# A helical minibinder on a DUF1285 protein

The surface covered by this binder is a hydrophobic patch, formed by a helix and neighbouring strands and loops, with prolines and charged side chains around its rim. It belongs to a DUF1285 domain-containing protein from Pseudomonadota. The 76-residue minibinder meets it with helices 1 and 3. All structures and effects on binding described here are computed predictions, not laboratory measurements.

Target sequence: MSSADDLLSLLEKADKDEQGLPPVEQWKPQRHADIDMRIARDGTWFYEGSPIERERMVALFSTILLREGEDFFLITPVEKLRIQVDDAPFVAGEVQQVDGKLVFTTNVGSHVVASAEHPIRVATDPETGEPSPYITVRKNLEALIGRSAFYQLIDWGREEGGRLLVESGGERFELGALEE

Starting binder: MDAEELKEVAEDLIELFRSLGEDEDEEEFEKKAKKILKKLDKVEVDEEGEEKLKKFLRKLLEEMVEFFREKRRRRR

Structure prediction before any mutation:
């Protein structure tokens, strides 16, 4: 178990991560192209079919991700490069509860506090009923919450009106229905 | 003007990144990377957005060089 100082530092890291992003919203590239890059459901990045194993490179690329509807891109000042994303562009494999807040750690080493700006949502497969939990990392980019982290959320959850809810910083997020 | 030079560096970096999937020798890749770094370092910026872009492009170039070196070492 991390010390209280270690856990509080996670909150500070989440703030720093947001402030250090490149200004992609100011870029208005005139060219559009495809690049053979894929983000798998487990968060692995592939370039021309081979995994990119250098974590810092993946983390840098993740800062220039752009989502438009169901399409994903890497954006630069000169080009918008379409990529493939199998599910979500990030994976949140760990969660900690710090001072009443839920702090997720993504596969690129960034930290996200669940909040109104970074909500948790759970999608349910209409055929299988299987839940797929997500957290908004920034804007409309989401992380798929890993199984272990999701079970931890469930353990922290409270039933209200037949629904399982978790709380983070005074915001409530539904994890699913309990009645069946 | 300086914004146009940053765009040129970004374009050069995209082309260099695409060459990582090709059978390029180490000397030619590093020569191209050095040229891009030289061009980038000459760009003078006076806006926060341009400073952030220049910093990002330098970090990306550094990581691409290390990625190429690691890939070549594994194939040796």
């Amino acid at each position: 178990m991390s010390s209280a100082d270690d856990l509080l530092s996670l909150l500070e890291k989440a703030d720093k991560d947001e402030q250090g992003l490149p200004p992609v919203e100011q870029w208005k590239p005139q060219r559009h192209a495809d690049i053979d890059m894929r983000i798998a459901r487990d968060g692995t990045w592939f370039y021309e079919g081979s995994p990119i194993e250098r974590e810092r490179m993946v983390a840098l690329f993740s800062t220039i991700l752009l989502r438009e509807g169901e399409d994903f891109f890497l954006i630069t000042p000169v080009e918008k490069l379409r990529i493939q994303v199998d599910d979500a562009p990030f994976v949140a494999g760990e969660v900690q509860q710090v001072d009443g807040k839920l702090v997720f750690t993504t596969n690129v080493g960034s930290h996200v506090v669940a909040s109104a700006e970074h909500p948790i949502r759970v999608a349910t497969d209409p055929e299988t009923g299987e839940p797929s939990p997500y957290i908004t990392v920034r804007k409309n980019l989401e992380a798929l919450i890993g199984r272990s982290a999701f079970y931890q959320l469930i353990d922290w959850g409270r039933e209200e009106g037949g629904r399982l809810l978790v709380e983070s910083g005074g915001e409530r997020f539904e994890l699913g229905a309990l009645e069946e | 003007m300086d914004a146009e030079e940053l765009k040129e560096v970004a374009e050069d970096l995209i082309e260099l990144f695409r060459s990582l999937g090709e059978d390029e020798d180490e000397e030619e890749f590093e020569k191209k990377a050095k040229k891009i770094l030289k061009k980038l370092d000459k760009v003078e910026v006076d806006e926060e957005g341009e400073e952030k872009l220049k910093k990002f492009l330098r970090k990306l170039l550094e990581e691409m060089v290390e990625f190429f070196r690691e890939k070549r070492r594994r194939r040796r």

Each trial edits the working design, meaning the best binder sequence so far.

## Helix 1 from the patch to the rim

In trial 1, the predicted affinity conferred by F17→L and R74→K trails that of the working design. Binder F17, on helix 1, lies against target I35, M37, Y47, M57 and F61, while binder R74, on helix 3, forms a salt bridge with target E53. The variant has no reliably modelled pose, and this trial cannot separate the edits. Both are dropped.

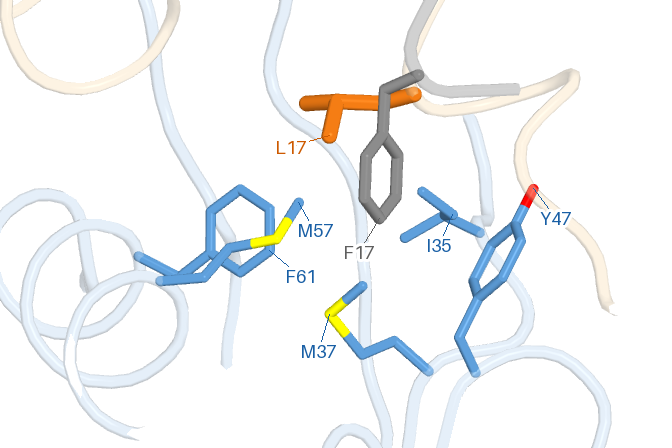
F17→L beside target I35, M37, Y47, M57 and F61, with the old side chain gray, the new one orange and target residues blue. Throughout, dashed lines are the polar contacts of just the one model drawn; some don't hold up in repeat predictions, and the text doesn't count them.

In trial 2, the expected effect of F17→L alone is that binding gets much weaker. Leucine is smaller than phenylalanine and may fill the patch less well in this background, though no dependable pose is available to confirm it. The contacts do not explain why the loss is milder alongside R74→K. The edit is set aside.

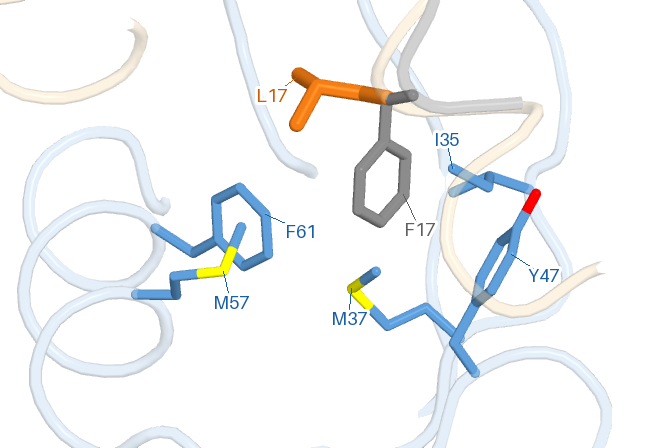
F17→L among target I35, M37, Y47, M57 and F61.

Trial 3 makes E11→D, which is predicted to underperform the working design. Binder E11, on helix 1, forms a salt bridge with target R31. Aspartate keeps the charge on a shorter side chain, which may place it less favorably, but the new contacts are uncertain. E11 stays.

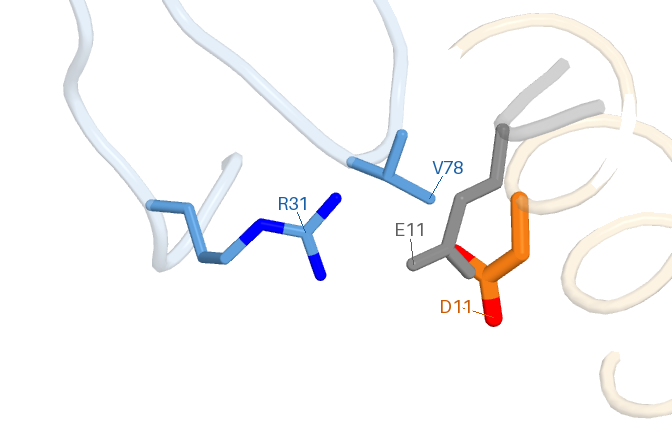
E11→D, laid onto the earlier design's pose, near target R31 and V78.

In trial 4, modelled binding by the K7→A, E11→K, G21→A variant falls far behind that of the working design. Along helix 1, binder K7 rests on target P77 and V78, and binder G21 grazes target Y47 and E48. The edits shorten the former, enlarge the latter and reverse the charge facing target R31. Any of these could contribute, the pose is unresolved, and none is kept.

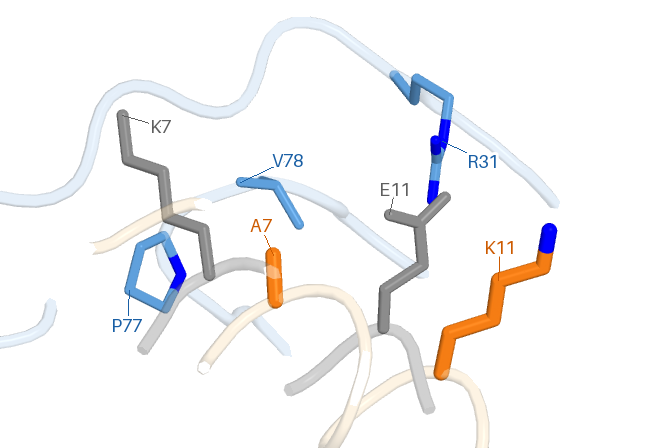
K7→A and E11→K with target R31, P77 and V78.

## The proline loop and the central patch

In trial 5, K52→W does essentially nothing to predicted binding relative to the working design. Binder K52, on helix 3, touches target P23, whereas the broad tryptophan ring reaches target P22, W27 and I64. Binder E11 also gains target V78, but binder K7, I14 and L53 lose target P77, T76 and W27, respectively. The gains and losses plausibly cancel, and the edit is not adopted.

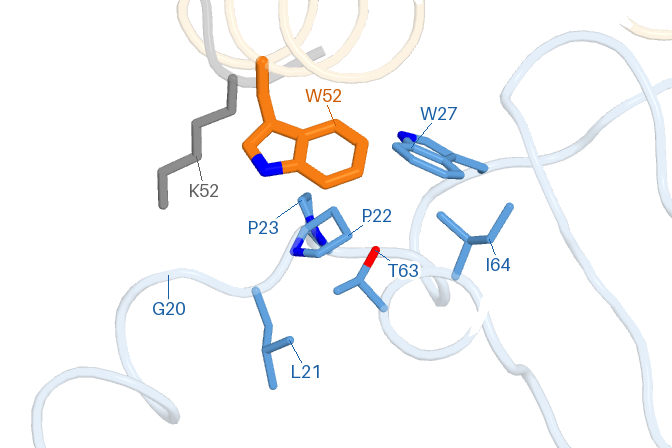
K52→W beside target G20, L21, P22, P23, W27, T63 and I64.

In trial 6, the computed affinity conferred by E11→I, L60→F and R74→M is far below that of the working design. The edits remove the charges that pair with target R31 and E53, and put a ring where binder L60, on helix 3, meets target F61. Crowding or lost charge pairing could be responsible, but no trustworthy pose distinguishes them. All are discarded.

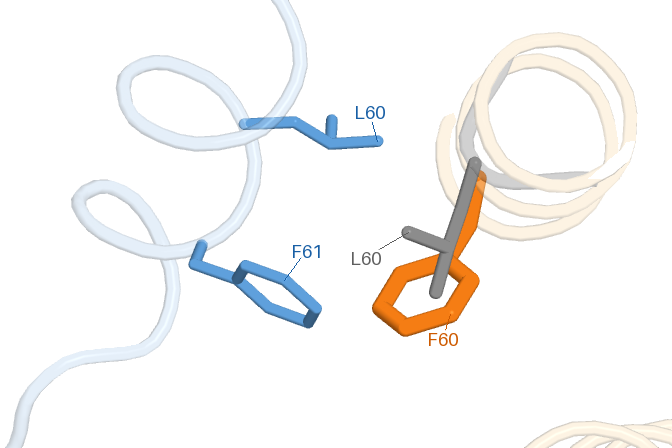
Binder L60→F facing target L60 and F61.

In trial 7, the expected effect of I14→L, F17→L and K52→I is that binding gets much stronger. Binder L14 keeps the isoleucine's contact with target T76. Binder L17 gives up target M37 and M57, retains I35 and F61, and forms a backbone hydrogen bond with target Y47. Binder position 52 shifts from target P23 to P22, and binder R18 gains a salt bridge with target E79.

Since F17→L alone is strongly unfavorable in the predictions, its companions may let the helices settle in a way that suits leucine. No single edit can be credited, and all three enter the working design.

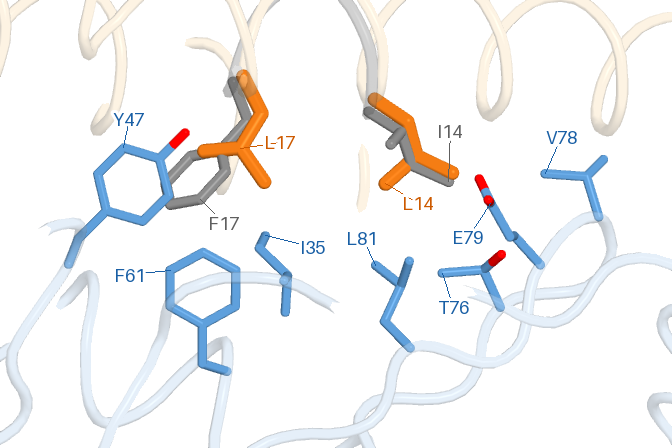
F17→L and I14→L with target I35, Y47, F61, T76, V78, E79 and L81.

## Helix 3 along the target helix

Trial 8 makes K59→D, which is predicted to outperform the working design. Like the lysine, binder D59 touches target L60, but it also contacts target R56 and forms a salt bridge with it. Replacing a positive charge with a negative one beside arginine probably explains the gain, even though binder K55 now lies close to that same arginine. The edit is carried forward.

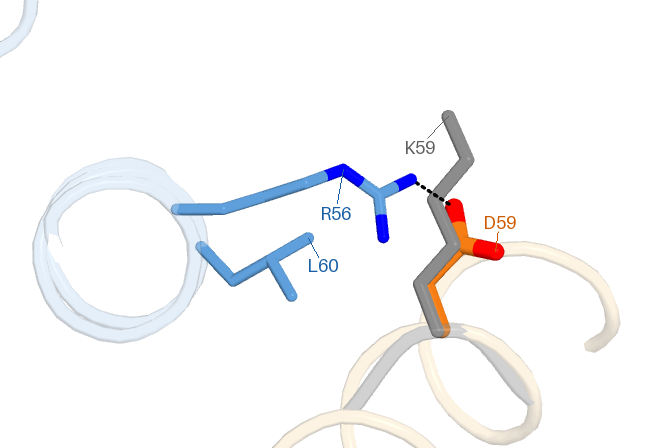
K59→D beside target R56 and L60.

In trial 9, modelled binding by the F56→Y, E63→S, F67→S variant trails the working design by a wide margin. Binder F56 lies on target P22, L60 and I64, and binder F67 on target R54 and M57. Between them, binder E63 pairs with target R54 and R56. Adding a hydroxyl at a nonpolar contact while shrinking the other side chains could undermine this face, although the variant cannot be placed with confidence. The edits are dropped.

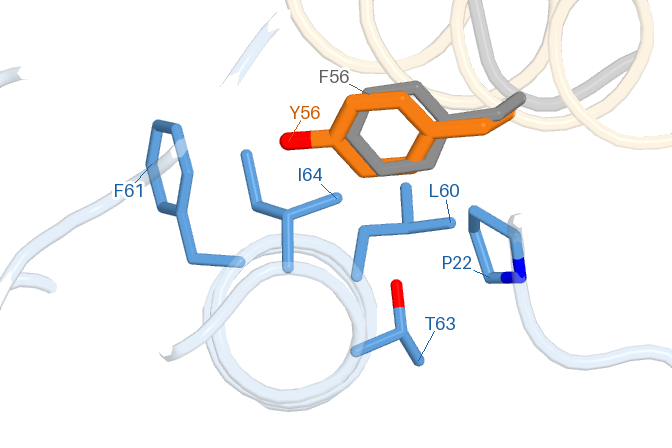
F56→Y, laid onto the earlier design's pose, among target P22, L60, F61, T63 and I64.

## The loop beneath helix 1

In trial 10, what K7→I does to predicted binding is reduce it sharply. Binder K7 lies against target P77 and V78. A rigid, branched isoleucine may be unable to follow the path of the long, flexible lysine, but without a settled pose this remains an inference. K7 stays.

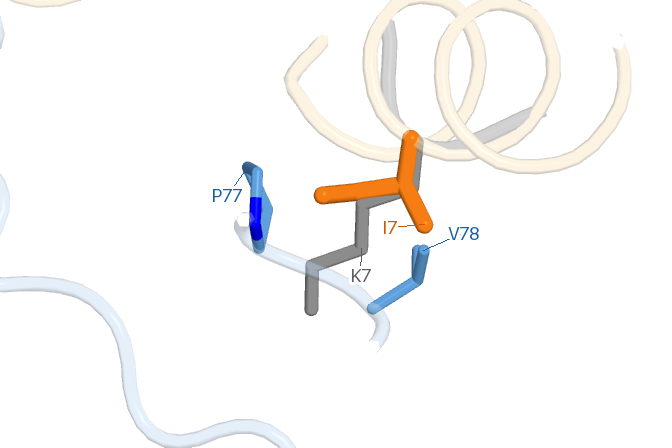
K7→I, laid onto the earlier design's pose, beside target P77 and V78.

In trial 11, the predicted affinity conferred by L14→I, F56→E and E63→G falls far short of the working design's. The first edit restores isoleucine opposite target T76. The second brings a charge to nonpolar target P22, L60 and I64. The third replaces the partner of target R54 and R56 with glycine, which also tends to destabilize helices. No clear pose emerges to apportion the loss, and none is retained.

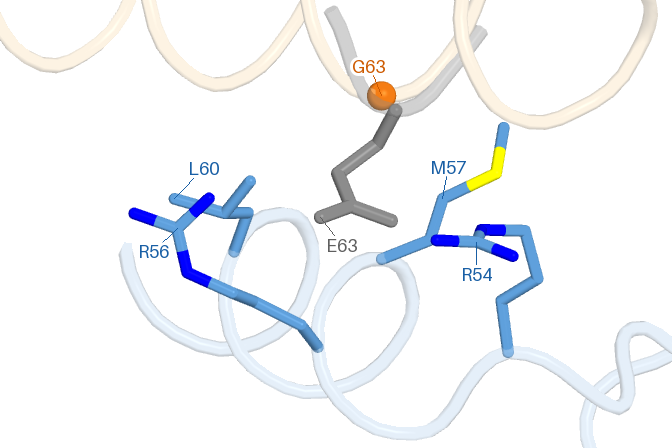
E63→G, laid onto the earlier design's pose, with target R54, R56, M57 and L60.

In trial 12, the expected effect of A10→M and L57→Q is that binding gets stronger. Binder A10 only brushes target V78, whereas methionine extends across target T76, P77 and V78. Binder E11 and L17 gain packing against target V78 and Y47, respectively, while binder L14 loses target T76. Better coverage of the loop is a plausible cause. Binder position 57, on helix 3, makes no lasting target contact before or after, but could contribute indirectly. Both edits join the working design.

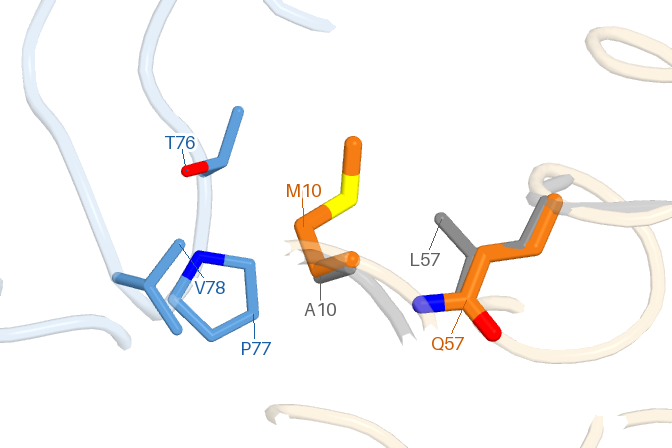
A10→M and L57→Q, shown with target T76, P77 and V78.

## The charged rim

Trial 13 makes F67→H, which is predicted to roughly match the working design. Binder F67 now touches target I52 and M57, and histidine keeps only M57. This site appears to tolerate a smaller, more polar ring, but F67 is retained.

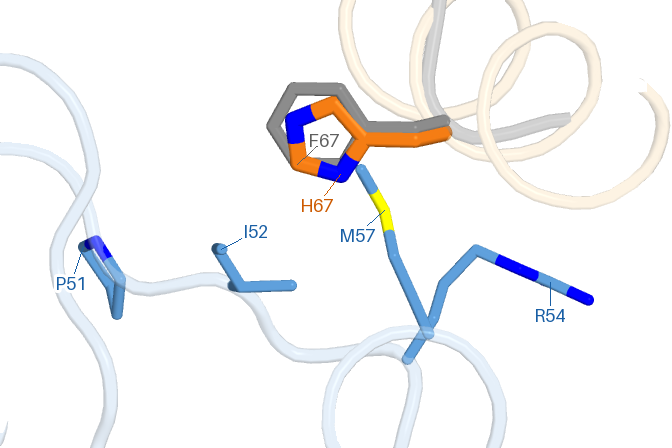
F67→H near target P51, I52, R54 and M57.

In trial 14, computed binding by the G21→R, E63→D variant lags far behind that of the working design. Binder R21 packs against target Y47 and E48, which glycine scarcely reaches, and forms a salt bridge with E48. Binder D63 keeps the bridges to target R54 and R56 but loses glutamate's contact with target M57 and L60. Binder M10, E11 and L17 also lose target V78, R31 and I35, respectively. Either edit may shift the binder at the expense of packing, and neither is kept.

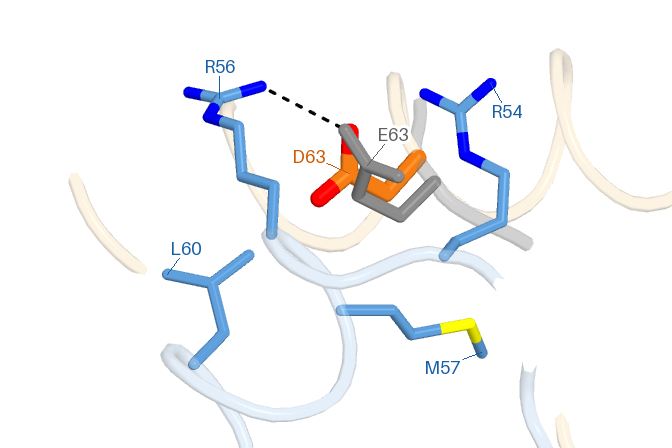
E63→D with target R54, R56, M57 and L60.

In trial 15, E11→T with E28→V does essentially nothing to predicted binding. Binder T11 only skims target R31 and V78, losing the salt bridge, and binder position 28, on helix 2, has no persistent target contact in either form. Binder L14 regains target T76 and binder E62 pairs with target R56, which may compensate. The bridge to R31 thus seems dispensable here. The working design is unchanged.

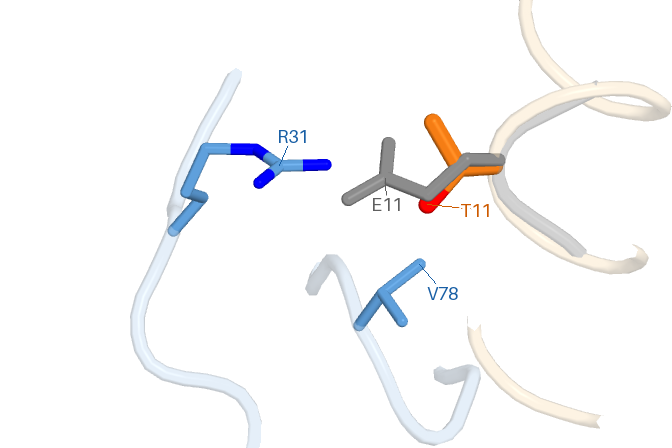
E11→T beside target R31 and V78.

## The whole interface

The best design carries A10→M, I14→L, F17→L, K52→I, L57→Q and K59→D. It has a confidently modelled interface and is predicted to bind far better than the starting binder.

Final binder: MDAEELKEVMEDLLELLRSLGEDEDEEEFEKKAKKILKKLDKVEVDEEGEEILKKFQRDLLEEMVEFFREKRRRRR

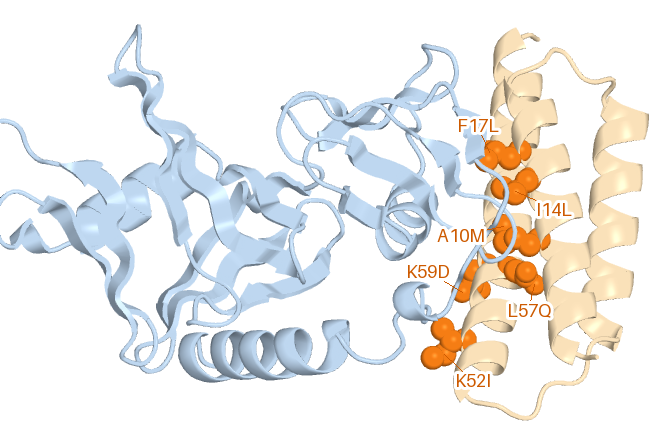
The final complex, with the target pale blue, the binder pale orange and side chains that differ from the start as orange spheres.

On helix 1, the predictions favor long, flexible side chains, binder K7 and M10, over the target loop from T76 to V78. Binder L17 covers target I35, Y47 and F61, but is favored only in the company of binder L14 and I52. Binder E11 and R18 complement target R31 and E79.

On helix 3, they favor nonpolar side chains at binder positions 52, 53, 56 and 60, with phenylalanine or histidine at 67. Acidic binder D59, E63 and E70 suit the region around target R54 and R56, although the D59 salt bridge does not persist in the final model. Binder R74 pairs with target E53.

The predictions argue against isoleucine at binder position 7, aspartate at 11, and combinations that shorten E63 or make F56 more polar. Overall they favor complementary charges at the rim, provided the hydrophobic packing between them is preserved.